Side-chain substitutions in a nanobody designed against CheX

The starting design is a 113-residue nanobody modelled against a helical face, and its adjoining loops, of the chemotaxis phosphatase CheX from Paucidesulfovibrio.

Target sequence: MVMDVKEAVHSAVSATMEEMFFLEPQASDFLWSKVRVLEPCTGSVTMAFPRTLLIQAAHGLFGEQERIREQMLWDTLAEVVNTVAGRIMSNLLPPDSTFRLSVPESGTGWPAKDGEPILYMTDGGGFVVMTDGLADCSE

Starting nanobody: QVQLQESGGGLVQAGGSLRLSCAASGNIQSISSRGWYRQAPGKEREFVAAISLYGRPYYADSVKGRFTISRDNAKNTVYLQMNSLKPEDTAVYYCASGLFLYWGQGTQVTVSS

Computed backbone of the complex, before any changes:
């Protein structure tokens, strides 16, 4: 049986959180952001982070003493996705090539399926990356 | 390769004003966040101000109300208008891109009494 990718990711995260951290995560505890490649190809990079991991990242950007407000999380997430997408494109394209990315779009919960999700684990928690259409960029 | 070049630093008396500029050049995308960080001798580098890729400004409490960050996307340049300067603002000011991928060389700001 092939489980839907969204269901598989949610199930894995939920089980891990309940067993190791005594938490009951919900889809609404995740924030996602997507950047689309506009040139030289069409494709996208989407990332989804738990709120707690984004709070840690925001402290890195704004200082450990700052109170992290909701808009700071959205801006932090957008910056992470934009940076990851830019690095992906720099890795795929010849040196000194140019590319153009969209302004990121963001939302709560699980993003629409745009490729196979990959779960990354850190000491601060896990996050998901999905890419779509990027193989055509290197051709 | 992306290069960030700060300018506009100098010596100014307390209560005065300076405007710092951070021009980005090289192989960059047209929209990215930029921030200003400062480091006084013997101290850790600290956050001063940032403008997100959506254009939203953020300020450290110590400069809120006195400093204003703005962006000119056409020139790929970010500005820091510093008013009501205090001796405590003396530091080397660095411009950095989001997630600290690129840093400028820094510009000295010295505020004398």
């Amino acid at each position: 049986m092939v489980m839907d990718v969204k269901e598989a990711v949610h199930s894995a995260v939920s089980a891990t959180m309940e067993e190791m951290f005594f938490l009951e995560p919900q889809a609404s505890d995740f924030l996602w952001s997507k950047v689309r490649v506009l040139e030289p190809c069409t494709g996208s990079v989407t990332m989804a982070f738990p709120r707690t991991l984004l709070i840690q990242a925001a402290h890195g950007l704004f200082g450990e003493q700052e109170r992290i407000r909701e808009q700071m999380l959205w801006d932090t997430l957008a910056e992470v996705v934009n940076t990851v997408a830019g690095r992906i494109m720099s890795n795929l394209l010849p040196p000194d090539s140019t590319f153009r990315l969209s302004v990121p779009e963001s939302g709560t919960g699980w993003p629409a399926k745009d490729g196979e999700p990959i779960l990354y684990m850190t000491d601060g928690g896990g996050f998901v990356v999905m890419t779509d259409g990027l193989a055509d960029c290197s051709e | 390769q992306v290069q960030l070049q700060e300018s506009g630093g100098g010596l100014v008396q307390a209560g005065g004003s300076l405007r710092l500029s951070c021009a980005a050049s090289g192989n960059i995308q047209s929209i990215s966040s930029r921030g200003w960080y400062r480091q006084a001798p013997g101290k850790e580098r600290e956050f001063v101000a940032a403008i997100s890729l959506y254009g939203r400004p953020y300020y450290a409490d110590s400069v809120k109300g006195r400093f204003t960050i703005s962006r000119d996307n056409a020139k790929n340049t970010v500005y820091l208008q510093m008013n009501s300067l205090k001796p405590e603002d003396t530091a080397v000011y660095y411009c950095a891109s989001g997630l600290f991928l690129y840093w400028g060389q820094g510009t000295q700001v010295t505020v004398s009494s």

Numbering runs sequentially along each chain and follows no antibody scheme. CDR2 lies over target D75 and A78, CDR3 covers target L61 and T83, and CDR1 forms hydrogen bonds with target E79, N82 and S97. Framework residues Y37 and F47 meet target L61 and F62, respectively. All structures and binding outcomes here are computed rather than measured. Each mutant introduces nanobody substitutions into the running best, initially the starting design.

(1) S32L/Y58G alters S32, which grazes target N82, and Y58, which rests against target F62, M72 and D75 and hydrogen-bonds to the last. Against the running best, its predicted binding is judged worse, and it is discarded. No reliable pose emerges, but glycine offers neither ring nor hydroxyl, a plausible cause of the loss.

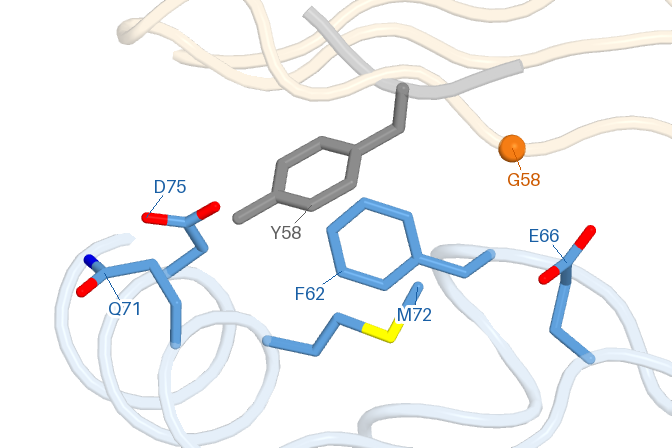
Y58G is shown near target F62, M72 and D75, with the old side chain gray, the new orange and target residues blue. Here and below, any dashes link polar atoms that lie close in one sampled model; a bond that most other predictions lack is treated as absent in the text.

(2) G98N/L101I changes CDR3, where G98 lightly touches target E79 and T83, and L101 lies against target T83 and R87. This mutant is predicted to outperform the running best and replaces it. N98 remains in marginal contact, while I101 packs against target R87 alone. These contacts do not explain the gain.

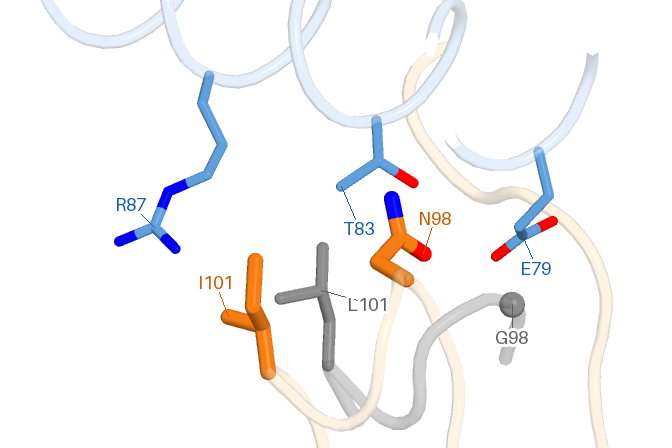
L101I and G98N are shown beside target E79, T83 and R87.

(3) Q29N/L53I shortens Q29, now only brushing target F99, and reshapes L53, which sits on target A78 and N82. The modelled interaction loses strength against the running best, which stands. Both substitutions are conservative, and without a dependable structure the loss cannot be assigned to either.

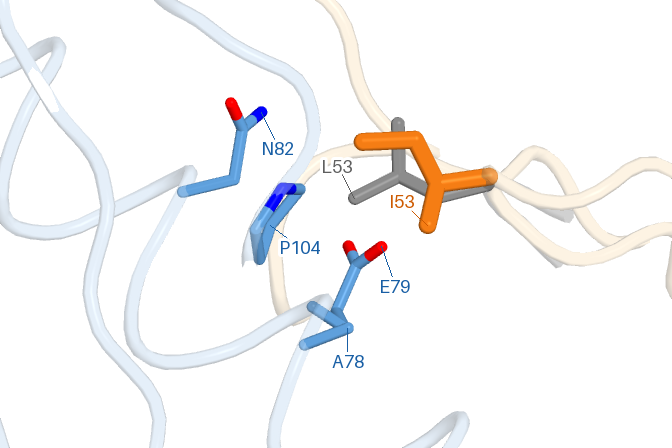
L53I is shown among target A78, E79, N82 and P104.

(4) N27Y/Y58K replaces N27, at the fringe of target S97 and F99, and Y58, seated on target F62, M72 and D75. Predicted binding is much lower, and the pair is dropped. The mutant cannot be placed with confidence. Lysine could in principle pair with target D75, but is probably a poor substitute for a ring against phenylalanine and methionine.

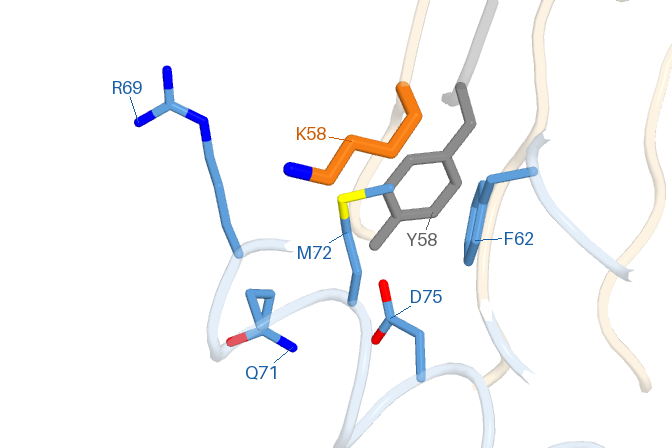
Y58K is shown with target F62, M72 and D75.

(5) Y54M/Y58M exchanges two CDR2 tyrosines: Y54 contacts target A78 and V103 and hydrogen-bonds to the target P104 backbone, while Y58 covers target F62, M72 and D75. The pair greatly hurts computed binding and is not kept. The pose is uncertain. Methionine is hydrophobic, but lacks the flat face and hydroxyl that one or both sites may favor.

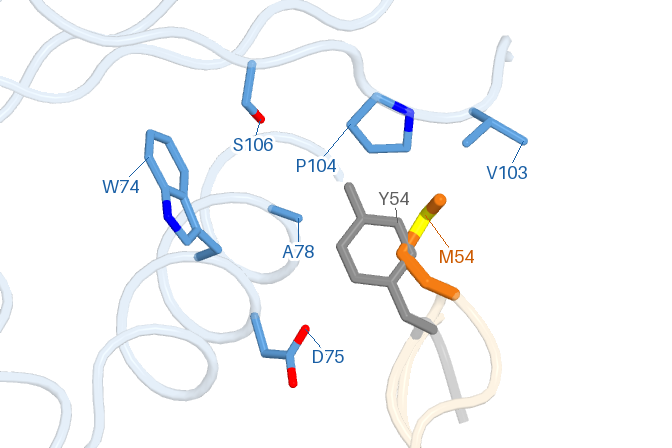
Y54M is shown near target A78, V103 and P104.

(6) I31V/A50Q/Y58D/N98L involves A50 and Y58, both against target F62, along with I31, which skims target N82, and N98, which skims target E79 and T83. Its predicted binding is judged far worse, leaving the running best unchanged. No convincing pose is obtained. Aspartate at 58 may repel target D75, and glutamine may be too large for the space beside target F62.

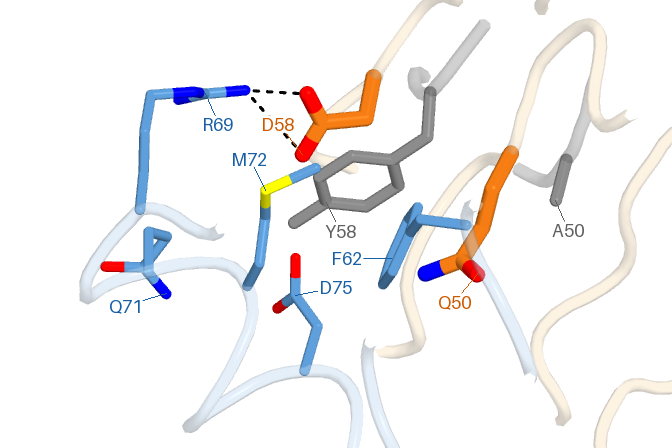
Y58D and A50Q are shown with target F62, M72 and D75.

(7) Y54W/L99K enlarges Y54, beside target A78 and V103, and puts a charge in place of L99, nestled among target L61, E79, V80 and T83. The mutant is predicted to underperform the running best by a wide margin and is rejected. Its contacts are unresolved. Burying lysine among largely uncharged neighbors could cost more than pairing with target E79 returns, although tryptophan's bulk may also contribute.

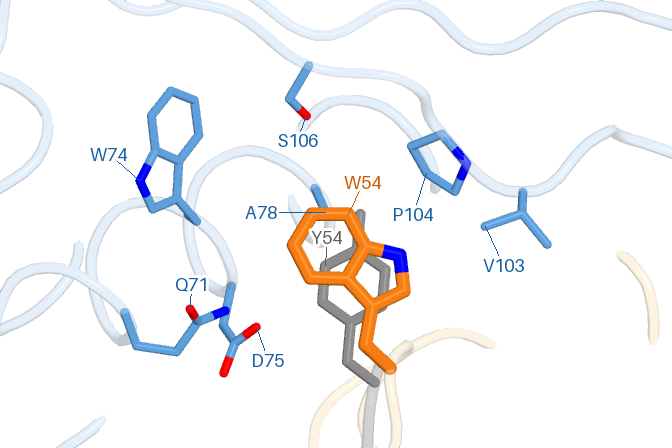
Y54W is shown near target W74, A78, V103 and P104.

(8) L53P/N98R replaces L53, on target A78 and N82, and N98, just within reach of target E79 and T83. Expected binding is far lower, and neither substitution is retained. With no trustworthy pose, the cause is conjectural: proline may distort CDR2, or arginine may crowd the target helix.

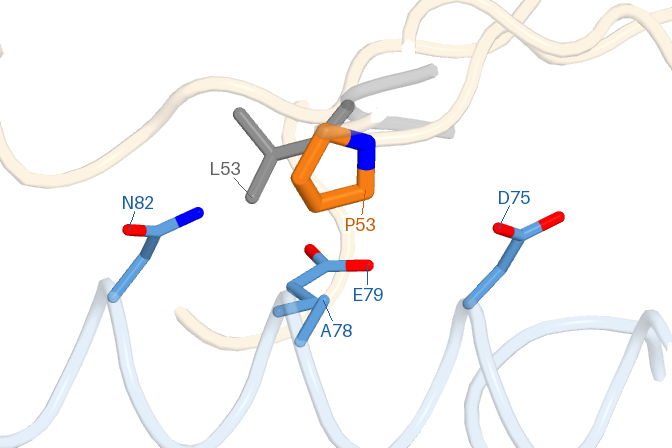
L53P is shown beside target A78, E79 and N82.

(9) S33G/L53I/Y54L/F100L spans all three CDRs. S33 hydrogen-bonds to target E79 through backbone and side chain, L53 and Y54 share target A78, and F100 covers target G60 and L61. The combination greatly helps predicted binding and becomes the running best. I53 keeps the leucine's contacts, adds packing against target E79 and P104, and joins G33 in backbone hydrogen bonding to that glutamate. L54 retains only target A78, and L100 only target L61. New hydrogen bonds link the S30 backbone to target N82, and Y58 to the target Q71 backbone. Smaller side chains may let the loops settle closer, though no single substitution can be credited.

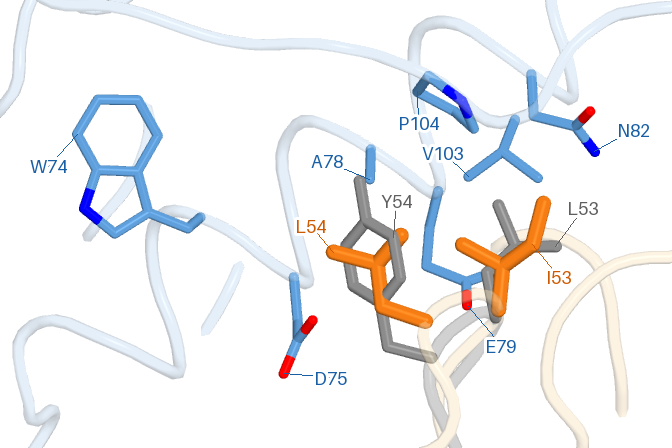
L53I and Y54L are shown among target A78, E79, N82, V103 and P104.

(10) S32G/S52T changes two serines, S32 hydrogen-bonded to target E79 and S52 to target D75. Its computed binding is judged better, and both are carried forward. T52 preserves the hydrogen bond and packing, G32 makes little contact, and L54 now also meets target D75. Threonine's methyl may fill spare room while its hydroxyl still serves the carboxylate, or glycine may relax CDR1.

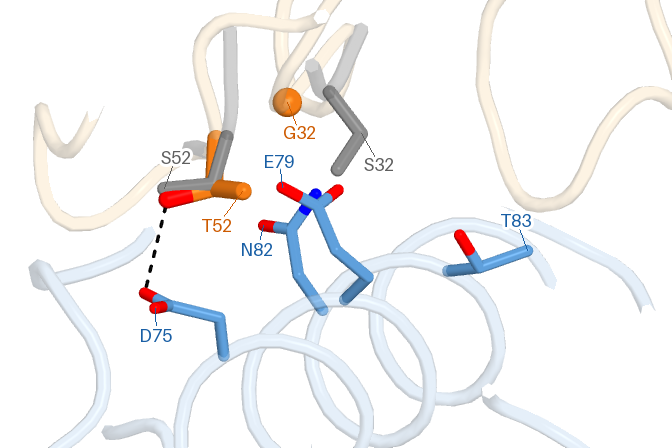
S52T and S32G are shown with target D75, E79 and N82.

(11) Q29D/R56N replaces Q29, lying on target F99, and R56, which touches target Q71 and forms a salt bridge with target D75. The mutant is predicted to outperform the running best and takes its place. D29 rests on target T98 and F99 and hydrogen-bonds to the latter's backbone, while N56 packs against and hydrogen-bonds to target D75. Short polar side chains lose little freedom on binding, which may help offset the missing salt bridge.

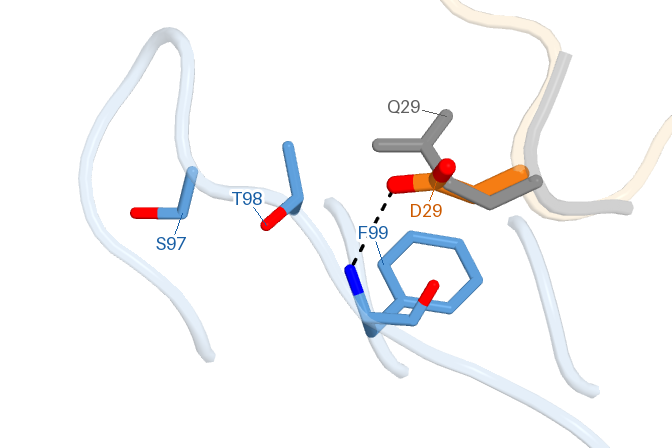
Q29D is shown beside target S97, T98 and F99.

(12) T52H/Y58I alters two residues that each touch target F62 and hydrogen-bond to target D75. The modelled interaction loses much of its strength, so the running best stays. H52 and I58 still pack here, but neither hydrogen-bonds to target D75, and L54 and N56 cease to pack against it, with L54 reaching target W74. A covered carboxylate deprived of donors is a likely penalty.

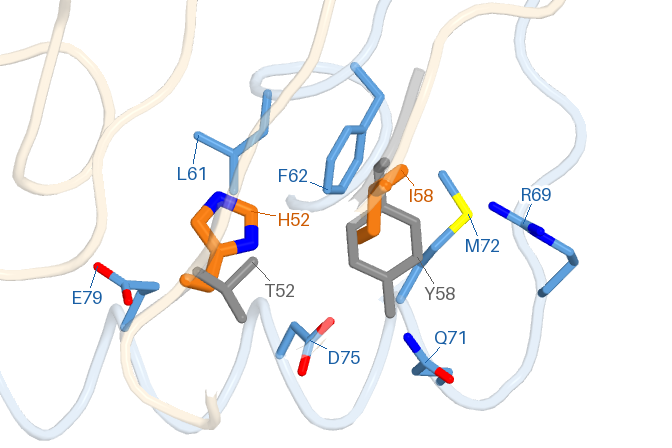
Y58I and T52H are shown with target F62, M72, D75 and E79.

(13) G32R/I101F enlarges two residues in faint contact, G32 with target E79 and N82, and I101 with target T83 and R87. Predicted binding is lower, and the mutant is set aside. R32 reaches target V103 and hydrogen-bonds to the target L101 backbone, while nanobody F101 leans on target R87. However, D29 loses its hold on target T98 and F99 as N27 engages that loop. This rearrangement of CDR1 may cost more than the new contacts provide.

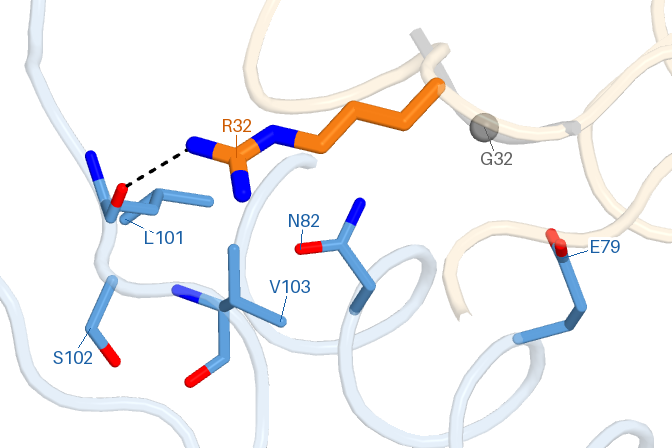
G32R is shown near target E79, N82, L101 and V103.

(14) I53F/L54V changes I53, enclosed by target A78, E79, N82 and P104, and L54, on target D75 and A78. The pair hurts computed binding and is not adopted. F53 keeps the same partners, whereas V54 no longer reaches target A78. Valine may be too short, or the ring may fit less comfortably than isoleucine.

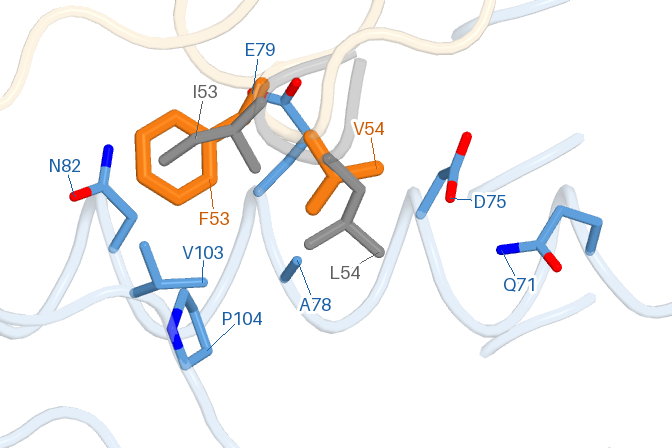
I53F and L54V are shown among target D75, A78, E79, N82 and P104.

(15) G32R/I53L replaces G32, scarcely touching target E79 and N82, and I53, which packs against both. Its predicted binding is judged far worse, and it is discarded. R32 again reaches target L101 and V103, with the same exchange of D29 contacts for N27 contacts, implicating arginine in that shift. L53 keeps its backbone hydrogen bond to target E79 but loses the packing there, suggesting that isoleucine's branching fits better.

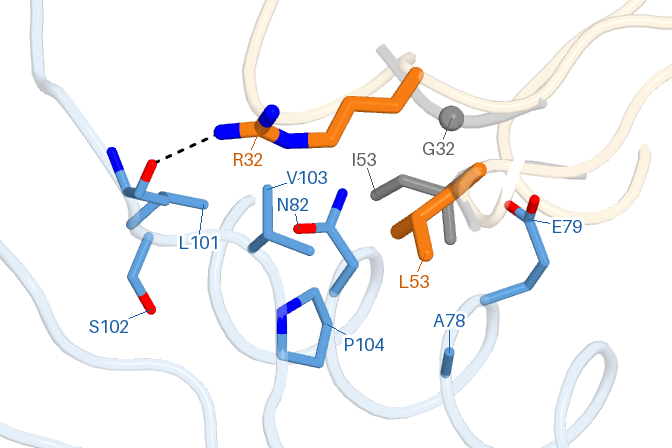
I53L and G32R are shown with target A78, E79, N82, L101 and V103.

(16) D29S/N98S shortens D29, held against target T98 and F99, and N98, now hydrogen-bonded to target T83. The mutant is predicted to underperform the running best severely and is dropped. S29 moves to target N82, R100 and L101, N27 takes over at target F99, and S98 bonds to target E79. The hydrogen bonds from S30 to target N82 and from Y37 to target L61 vanish, as does F47's contact with target F62. Such distant losses suggest that the whole nanobody shifts.

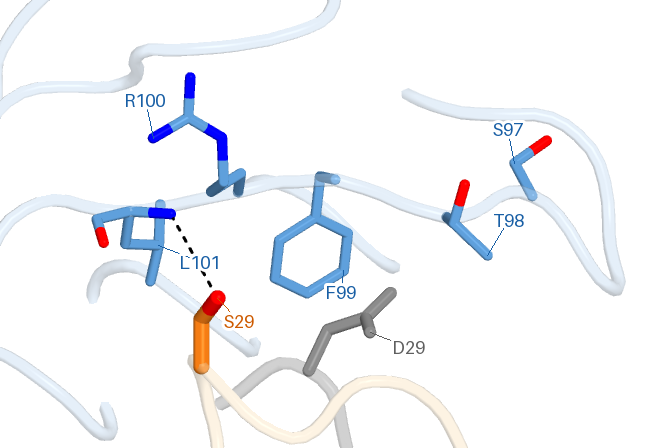
D29S is shown beside target T98, F99, R100 and L101.

The best design overall is mutant 11, which carries Q29D/S32G/S33G/S52T/L53I/Y54L/R56N/G98N/F100L/L101I. Its interface is confidently modelled, and its predicted binding is far better than that of the starting design.

Final nanobody: QVQLQESGGGLVQAGGSLRLSCAASGNIDSIGGRGWYRQAPGKEREFVAAITILGNPYYADSVKGRFTISRDNAKNTVYLQMNSLKPEDTAVYYCASNLLIYWGQGTQVTVSS

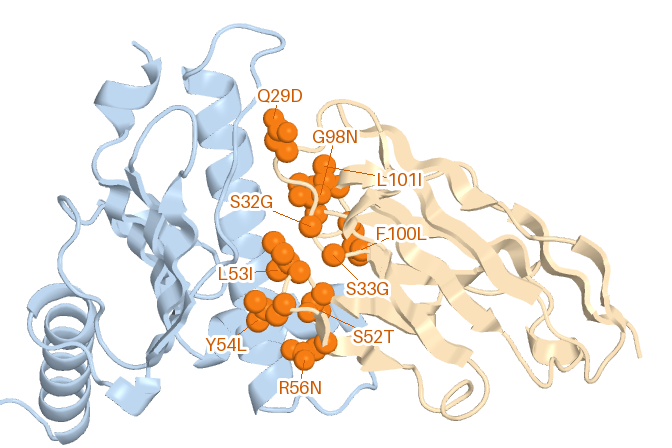
The final complex shows the target in pale blue and the nanobody in pale orange, with side chains that differ from the start as orange spheres.

Because the substitutions are always combined, preferences at single positions remain inferences. The predictions favor a CDR2 that surrounds target D75 with hydrogen-bond donors, here T52, N56 and Y58. The tyrosine also covers target F62 and M72, and every mutant lacking it fares worse. Aliphatic I53 and L54 suit the surface around target A78, while glycines at 32 and 33 are favored beside target E79, which is held by backbone hydrogen bonds. L99 and L100 supply hydrophobic packing against target L61, N98 offers a polar partner for target T83, and D29 secures the target F99 backbone. The predictions disfavor arginine at 32, proline at 53, lysine at 99, serines together at 29 and 98, and changes that cover target D75 while removing its hydrogen bonds.